User: What stands out on this target, and what binder do we begin with?

Expert: A tryptophan near the target's C-terminal end, a broad aromatic surface that can also hydrogen-bond. The target is a bacterial HicB family antitoxin, from a type II toxin-antitoxin system, and the binder is a nanobody. The structures here are modelled, and every change in binding is a prediction, not a measurement. Both chains are numbered sequentially from their first residue as shown.

Target sequence: MNTKYEIVVYWSEGDGCFLAEVPELPKLITDGATRVEALRNAETMIEAYLQTANEAGWSVPEPCGRLAFA

Starting nanobody: QVQLQESGGGSVQAGGSLTLSCAASGYTDNIFQMGWFRQAPGKENEGVAAILPGDGDTTYADSVKGRFTISRDNAKDTVYLRMNSLKPEDTAIYYCASIVYDRRRVTIPLYWGQGTQVTVSS

This is the structural model for those sequences.
Amino acid sequence: MNTKYEIVVYWSEGDGCFLAEVPELPKLITDGATRVEALRNAETMIEAYLQTANEAGWSVPEPCGRLAFA
Amino acid sequence: QVQLQESGGGSVQAGGSLTLSCAASGYTDNIFQMGWFRQAPGKENEGVAAILPGDGDTTYADSVKGRFTISRDNAKDTVYLRMNSLKPEDTAIYYCASIVYDRRRVTIPLYWGQGTQVTVSS
Repeated sequence: MNTKYEIVVYWSEGDGCFLAEVPELPKLITDGATRVEALRNAETMIEAYLQTANEAGWSVPEPCGRLAFA
Repeated sequence: QVQLQESGGGSVQAGGSLTLSCAASGYTDNIFQMGWFRQAPGKENEGVAAILPGDGDTTYADSVKGRFTISRDNAKDTVYLRMNSLKPEDTAIYYCASIVYDRRRVTIPLYWGQGTQVTVSS
């Protein structure tokens, strides 16, 4: 499984925690009290998504590697 | 806690058309992705078509591209699979499925219905 999605970790003033987003898998967001916690949760989420999509036999968005600024 | 109900299956002659529908109920706000897979006797599950939330990107198995169309209504609780130009090899049990994410547990479970039989005769 190709898990090489970009992960963006940032502080959210509104939520009072760090968020980790996966731009290539919209709406998949995790959080954490620290940057590392948010990132670890995002990695777990990516792996779970890929395993579940594979179980259904569905194609997934292909990781693009480095994301360009748009 | 997502429940899926398929309908619209049946028997048709080769070249015919059917439309399957799937109604989702329960905690549907957490649905990330919905779609269809199928299982013919003695074969592994084959993903047929899926639709993502957000901009509604769709994917299709190569074996059905150009013949099948997945769509979702405005409420996003029901998906449809319009199947045209059906072939005998399309004969299978078709399952509606949803990928739901549970942010609190950081899990992404798959739910699926009981399936609906599609039989295509020569």

That tryptophan is W58. In the starting model, binder residues Q33, A50, A97 and I99 lie against it. Beside it, target residues L28 and Y49 form a greasy patch met by binder F32, and target D31 pairs with binder R103.

User: Trial 1 combines D29S in the first binding loop (CDR1) with R105A, V106I and T107E in the third (CDR3). V106 sits against target N41, T44 and M45; the other three have no lasting contact. In terms of binding, is this variant an improvement or a regression?

Expert: A regression, and a large one by prediction, so the start remains the current lead. The model gives no reliable placement for the new side chains, so the contacts can't explain the drop. With four swaps made together, none can be singled out.

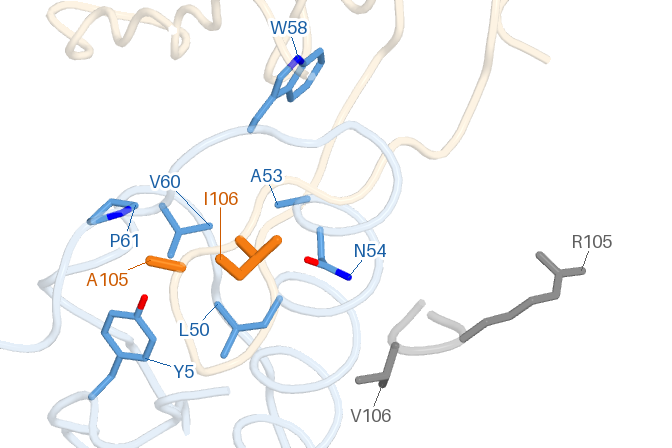
Trial 1, with V106I and R105A laid onto the earlier design's pose: old side chains are gray, new ones orange and target residues, including A53, W58 and P61, blue. Throughout, dashed lines are the polar contacts of just the one model drawn; the text goes by what most predictions agree on, which may be fewer bonds.

User: Trial 2 is A97P, at the start of CDR3, where A97 rests on target W58. Does A97P render the binder less effective?

Expert: Yes, much less effective, according to the prediction, and the lead is unchanged. The position of P97 can't be trusted, so its contacts are unknown. Proline stiffens the backbone, which may not suit this stretch of the loop.

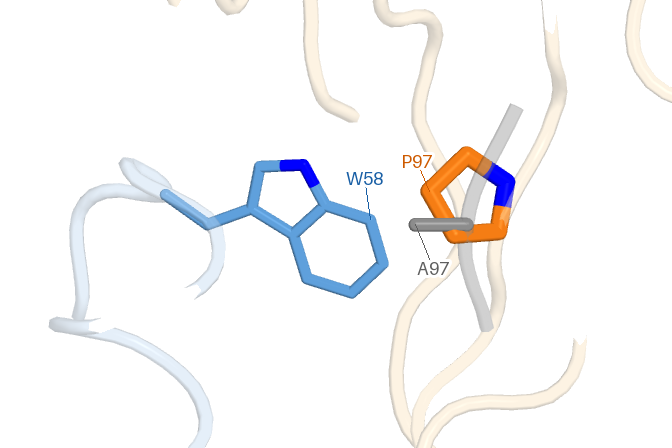
Close-up of A97P beside target W58.

User: Trial 3 is D57E, in the second binding loop (CDR2). D57 has no lasting contact with the target. Which way does binding move?

Expert: In neither direction: the predicted binding is level with the lead, which stays as it is. E57 also stands clear of the target. The swap keeps the negative charge and adds only a little length, so a flat result is unsurprising.

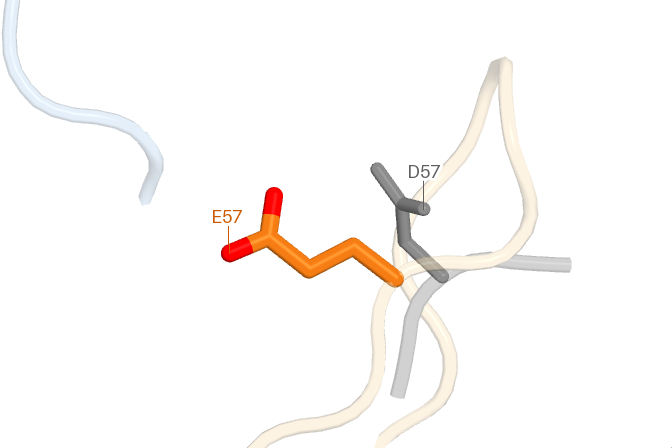
Close-up of D57E, with no target residue near enough to be drawn.

User: Trial 4 is A50L. A50, in CDR2, sits against target W58. Improvement or regression over the current lead?

Expert: A regression, predicted to be plain rather than large, so A50 stays. The model doesn't place L50 dependably. Leucine is much bulkier than alanine, and there may be little spare room beside W58.

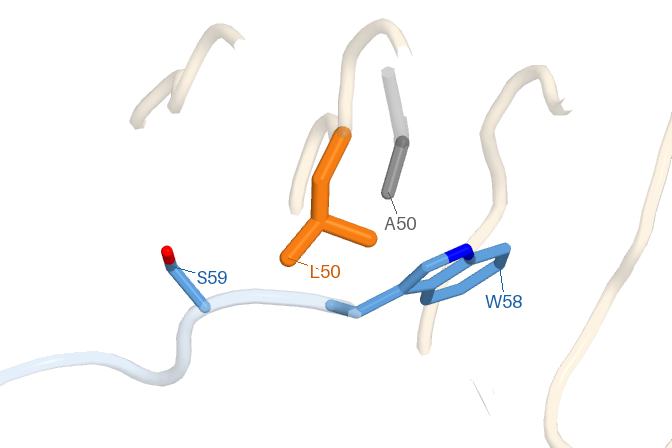
Close-up of A50L near target W58 and S59.

User: Trial 5 is P109D, late in CDR3, where P109 only grazes target T52. Does the swap make the binder less effective?

Expert: No, far more effective by prediction, and P109D is carried forward into a new current lead. D109 itself still only grazes T52. The changes lie elsewhere: binder R103 now forms a salt bridge with target D15, L52 meets V60 and P53 meets P61, while I108 loses its backbone hydrogen bond to T52. The added salt bridge may contribute, but the direct contacts of D109 don't explain so large a gain.

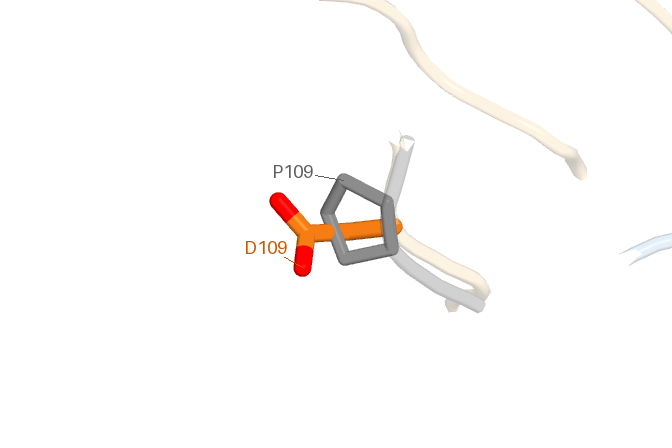
Close-up of P109D, with no target residue near enough to be drawn.

User: Trial 6 is P53V, in CDR2. In the new lead, P53 touches target P61. What direction does binding take?

Expert: No directional change is predicted, so P53 is kept. V53 leans on target K27 instead of P61. Binder R103 adds contact with D31, while L52 lets go of V60. One modest nonpolar side chain replaces another, and the gains and losses may roughly cancel.

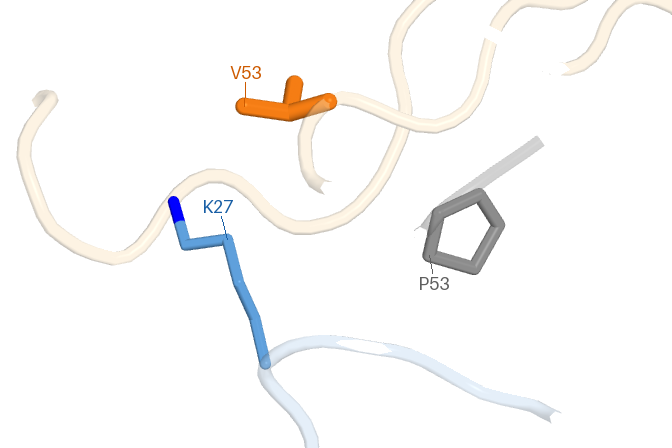
P53V near target K27, with the old binder laid onto the new pose.

User: Trial 7 is I31V, in CDR1. The backbone of I31 hydrogen-bonds to target K27. Is the variant better or worse than the lead?

Expert: Neither; it is predicted to perform on par, and I31 stays. V31 has only a marginal contact with K27, and the hydrogen bond is no longer seen. Isoleucine and valine are close relatives, and the lost bond seems to carry little weight in the prediction.

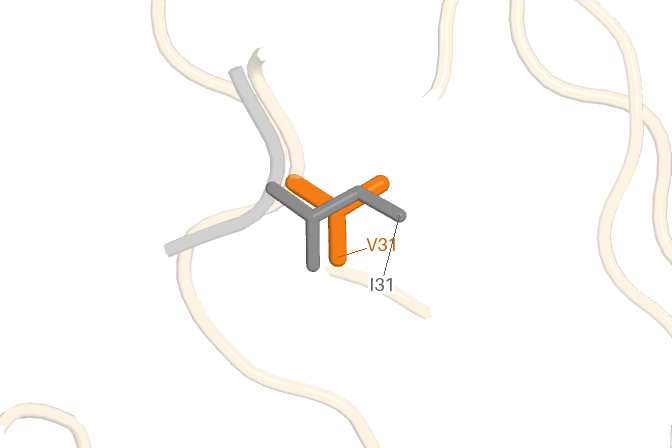
Close-up of I31V, with no target residue near enough to be drawn.

User: Trial 8 returns to position 50 with A50G. A50 still rests on target W58. Does removing its small side chain render the binder less effective?

Expert: Yes, and the predicted loss is large, so A50 stays. G50 has no lasting contact with the target. Framework residue F37 moves onto A56 and W58, and R103 touches D31, but L110 gives up A56. Glycine lacks alanine's methyl group and is more flexible, which may cost the binder its fit against W58. Leucine also did worse here, so alanine's size looks favorable.

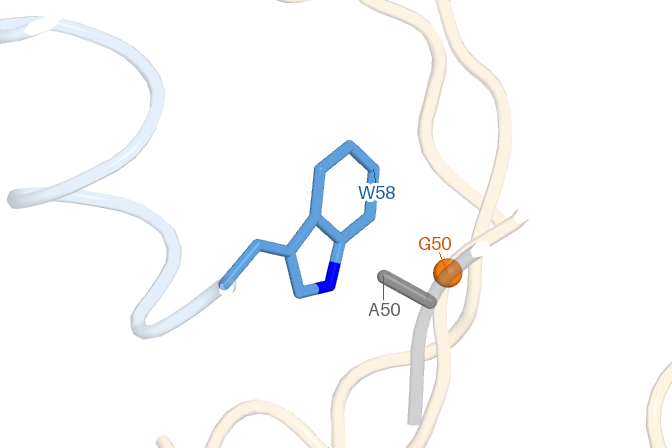
Close-up of A50G beside target W58.

User: Trial 9 joins F32Q, L52Y, T59Q and D109Y. F32 covers target L25, K27, L28 and Y49; L52 meets V60 and P61; T59 meets S59; D109 grazes T52. Which way does binding go?

Expert: Sharply downward, in the prediction, so none of the four is carried forward. Q32 swaps its broad greasy contact for a hydrogen bond to the backbone of P26. Y52 bonds to the backbone of S59 and still touches P61, Q59 bonds to S59, and Y109 has no lasting contact. Framework W36 also loses its backbone hydrogen bond to W58. Losing the nonpolar cover from F32 may hurt, but the blame can't be divided among four swaps.

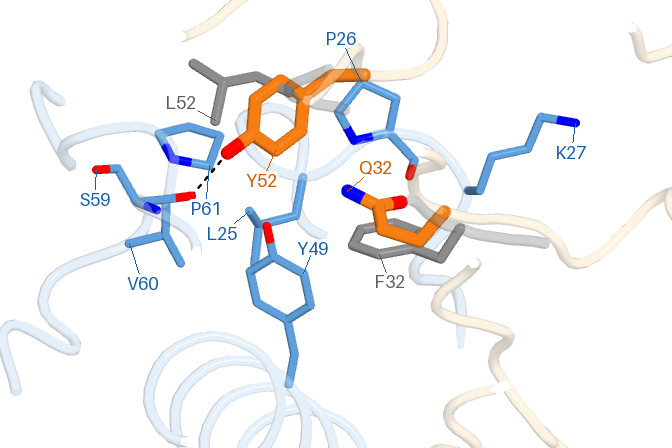
Close-up of F32Q and L52Y among target residues including L25, K27, Y49 and V60.

User: Trial 10 is F32L alone. F32 still covers target L25, K27, L28 and Y49. Is it an improvement or a regression?

Expert: An improvement, plain rather than large, again by prediction. F32L joins P109D in the current lead. L32 touches only K27 and L28, so it gains nothing in direct contact. Nearby, though, the side chain of Q33 now bonds to the backbone of S59, and P53 reaches L25. Against that, R72 comes close to K27, which has the same charge, and V106 loses N41. A smaller nonpolar side chain may still suit L28 while letting its neighbors settle better.

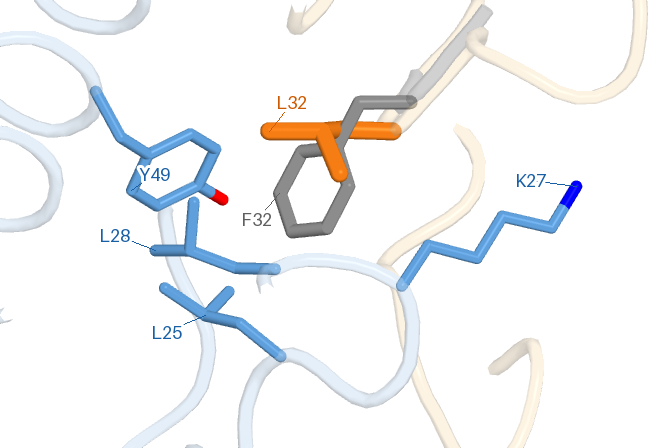
Close-up of F32L near target L25, K27, L28 and Y49.

User: Trial 11 is A97Y. A97 lies against target W58. Does a large aromatic there weaken the binder?

Expert: Yes, it is expected to be far less effective, and A97 stays. Y97 does gain contacts: it touches A56 and hydrogen-bonds to W58. But Q33 loses both its contact with W58 and its bond to the backbone of S59, and I31 loses its backbone bond to K27. The bulk of tyrosine probably disturbs these neighbors.

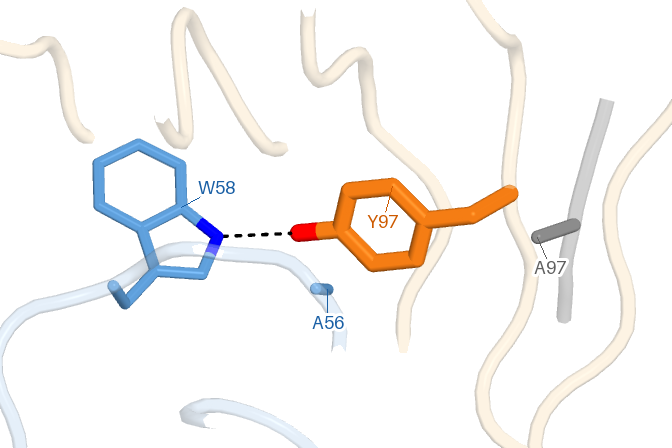
Close-up of A97Y near target A56 and W58.

User: Trial 12 combines L32F with three CDR3 swaps: Y101V, I108V and L110Q. L32 touches target K27 and L28. Y101 lies on L28, I29 and M45 and bonds to the backbone of I29. I108 fills a patch of M45, A48, Y49 and T52, and L110 meets T52 and A56. What is the direction of change?

Expert: Downward, by a plain margin in the prediction, so all four are dropped. F32 regains L25 and Y49, and V108 keeps every contact of I108. Q110 holds T52 and bonds to W58, but V101 only brushes K27 and M45. Valine can't make tyrosine's side-chain hydrogen bond, which is one likely cost, though the combination doesn't isolate it.

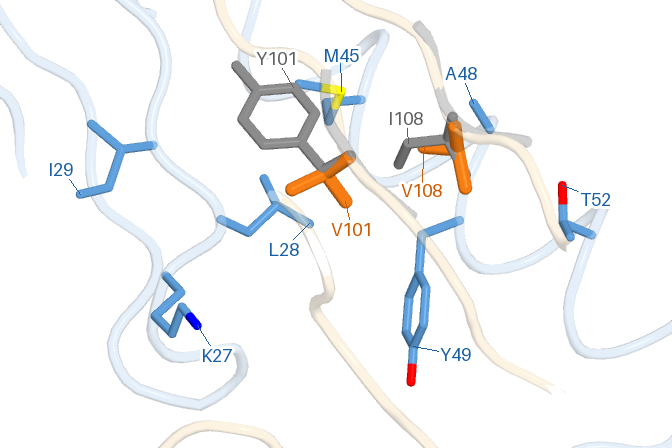
Close-up of Y101V and I108V near target residues including K27, I29, M45 and Y49.

User: Trial 13 brings together D57E, V100T, T107S and I108V. D57 and V100 have no lasting contact, T107 grazes target M45, and I108 fills the patch of M45, A48, Y49 and T52. Does this set improve on the lead?

Expert: It does, by a plain predicted margin, and all four swaps are carried forward. E57 and T100 remain clear of the target, S107 still grazes M45, and V108 keeps the contacts of I108. Elsewhere, L32 gains Y49, Y101 gains K27 and a bond to its backbone, and R72 no longer crowds K27. I31 loses its backbone bond to K27, and Y101 its packing against I29. The extra reach of Y101 may help, but no single swap can claim the credit. D57E alone made no difference in an earlier background.

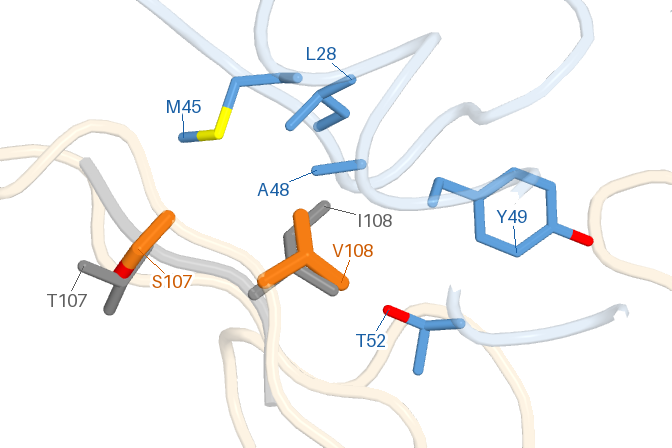
Close-up of T107S and I108V near target L28, M45, A48, Y49 and T52.

User: Trial 14 is R103Y, in CDR3. R103 forms salt bridges with target D15 and D31 and also lies against I29. Is the binder less effective with tyrosine?

Expert: Yes, plainly less effective as predicted, so R103 stays. Y103 makes only slight contact with I29, D31 and M45. P53 gains Y49 and L110 gains T52, but Y101 loses its bond to the backbone of I29. Tyrosine has no positive charge to answer the two aspartates, which is the likely reason.

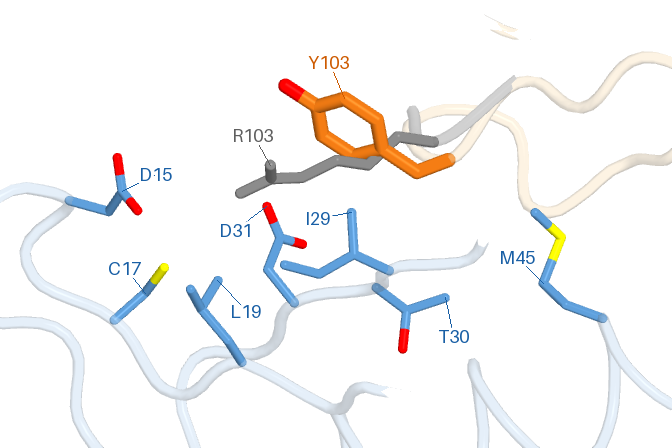
Close-up of R103Y near target residues including D15, I29, D31 and M45.

User: Trial 15 is S98T, in CDR3, where S98 just grazes target W58. Does binding shift up or down?

Expert: Neither: no change is predicted, and S98 stays. T98 grazes W58 in the same way. The swap adds one methyl group and keeps the hydroxyl, a small change at the edge of the contact.

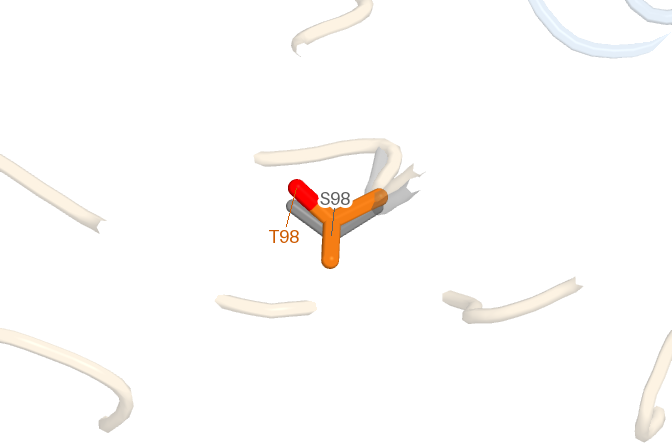
Close-up of S98T, with no target residue near enough to be drawn.

User: Trial 16 is P53I. P53 now touches target L25 and P61. Better or worse than the lead?

Expert: Neither; the prediction puts it on par, and P53 stays. I53 turns to K27, as V53 did. L52 and D55 gain P26, and L110 gains T52, while L32 loses Y49, Q33 its bond to the backbone of S59, and L52 its contact with S59. Position 53 seems to accept different nonpolar side chains.

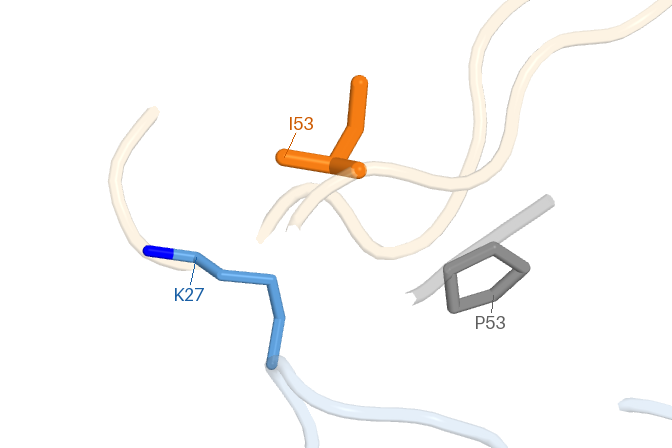
P53I near target K27, with the old binder laid onto the new pose.

User: Which design is best overall?

Expert: The lead from trial 13, predicted to bind far better than the start. It carries F32L, D57E, V100T, T107S, I108V and P109D.

Best design: QVQLQESGGGSVQAGGSLTLSCAASGYTDNILQMGWFRQAPGKENEGVAAILPGDGETTYADSVKGRFTISRDNAKDTVYLRMNSLKPEDTAIYYCASITYDRRRVSVDLYWGQGTQVTVSS

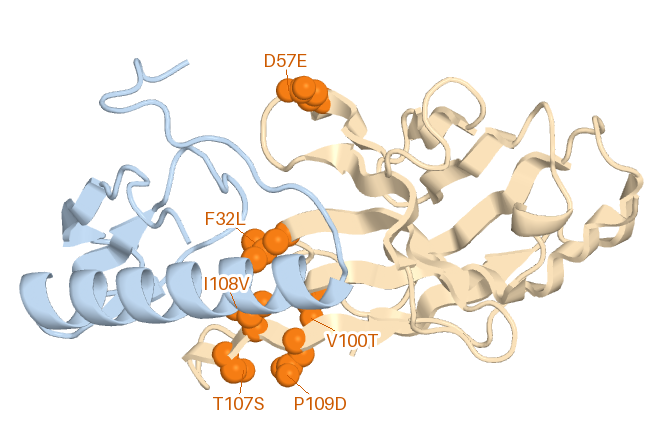
The whole final complex, with the target pale blue, the binder pale orange and the side chains that differ from the start shown as orange spheres.

User: So what does this target want from a binder?

Expert: Around W58, the predictions favor small side chains at binder positions 50 and 97. Alanine beats both leucine and glycine at 50, and both proline and tyrosine at 97. Q33 and I99 complete that contact, though neither was varied.

Facing L28, position 32 favors a nonpolar side chain, with leucine ahead of phenylalanine in the direct comparison. Glutamine there appeared only within a poor combination. Facing D15 and D31, position 103 favors arginine's positive charge, and tyrosine is a poor substitute.

Y101 is worth keeping for its contacts and bonds around K27 and I29, although valine was tried only alongside other swaps. At 108, valine and isoleucine cover the same patch around M45 and Y49, and V106 and L110 extend the nonpolar surface. Position 109 strongly favors aspartate over proline, for reasons the contacts leave unclear.

Positions 31, 53 and 98 tolerate the similar residues tried, as 57 did in the starting background. What to avoid, then, is bulk or lost fit beside W58, and losing the positive charge opposite the aspartates.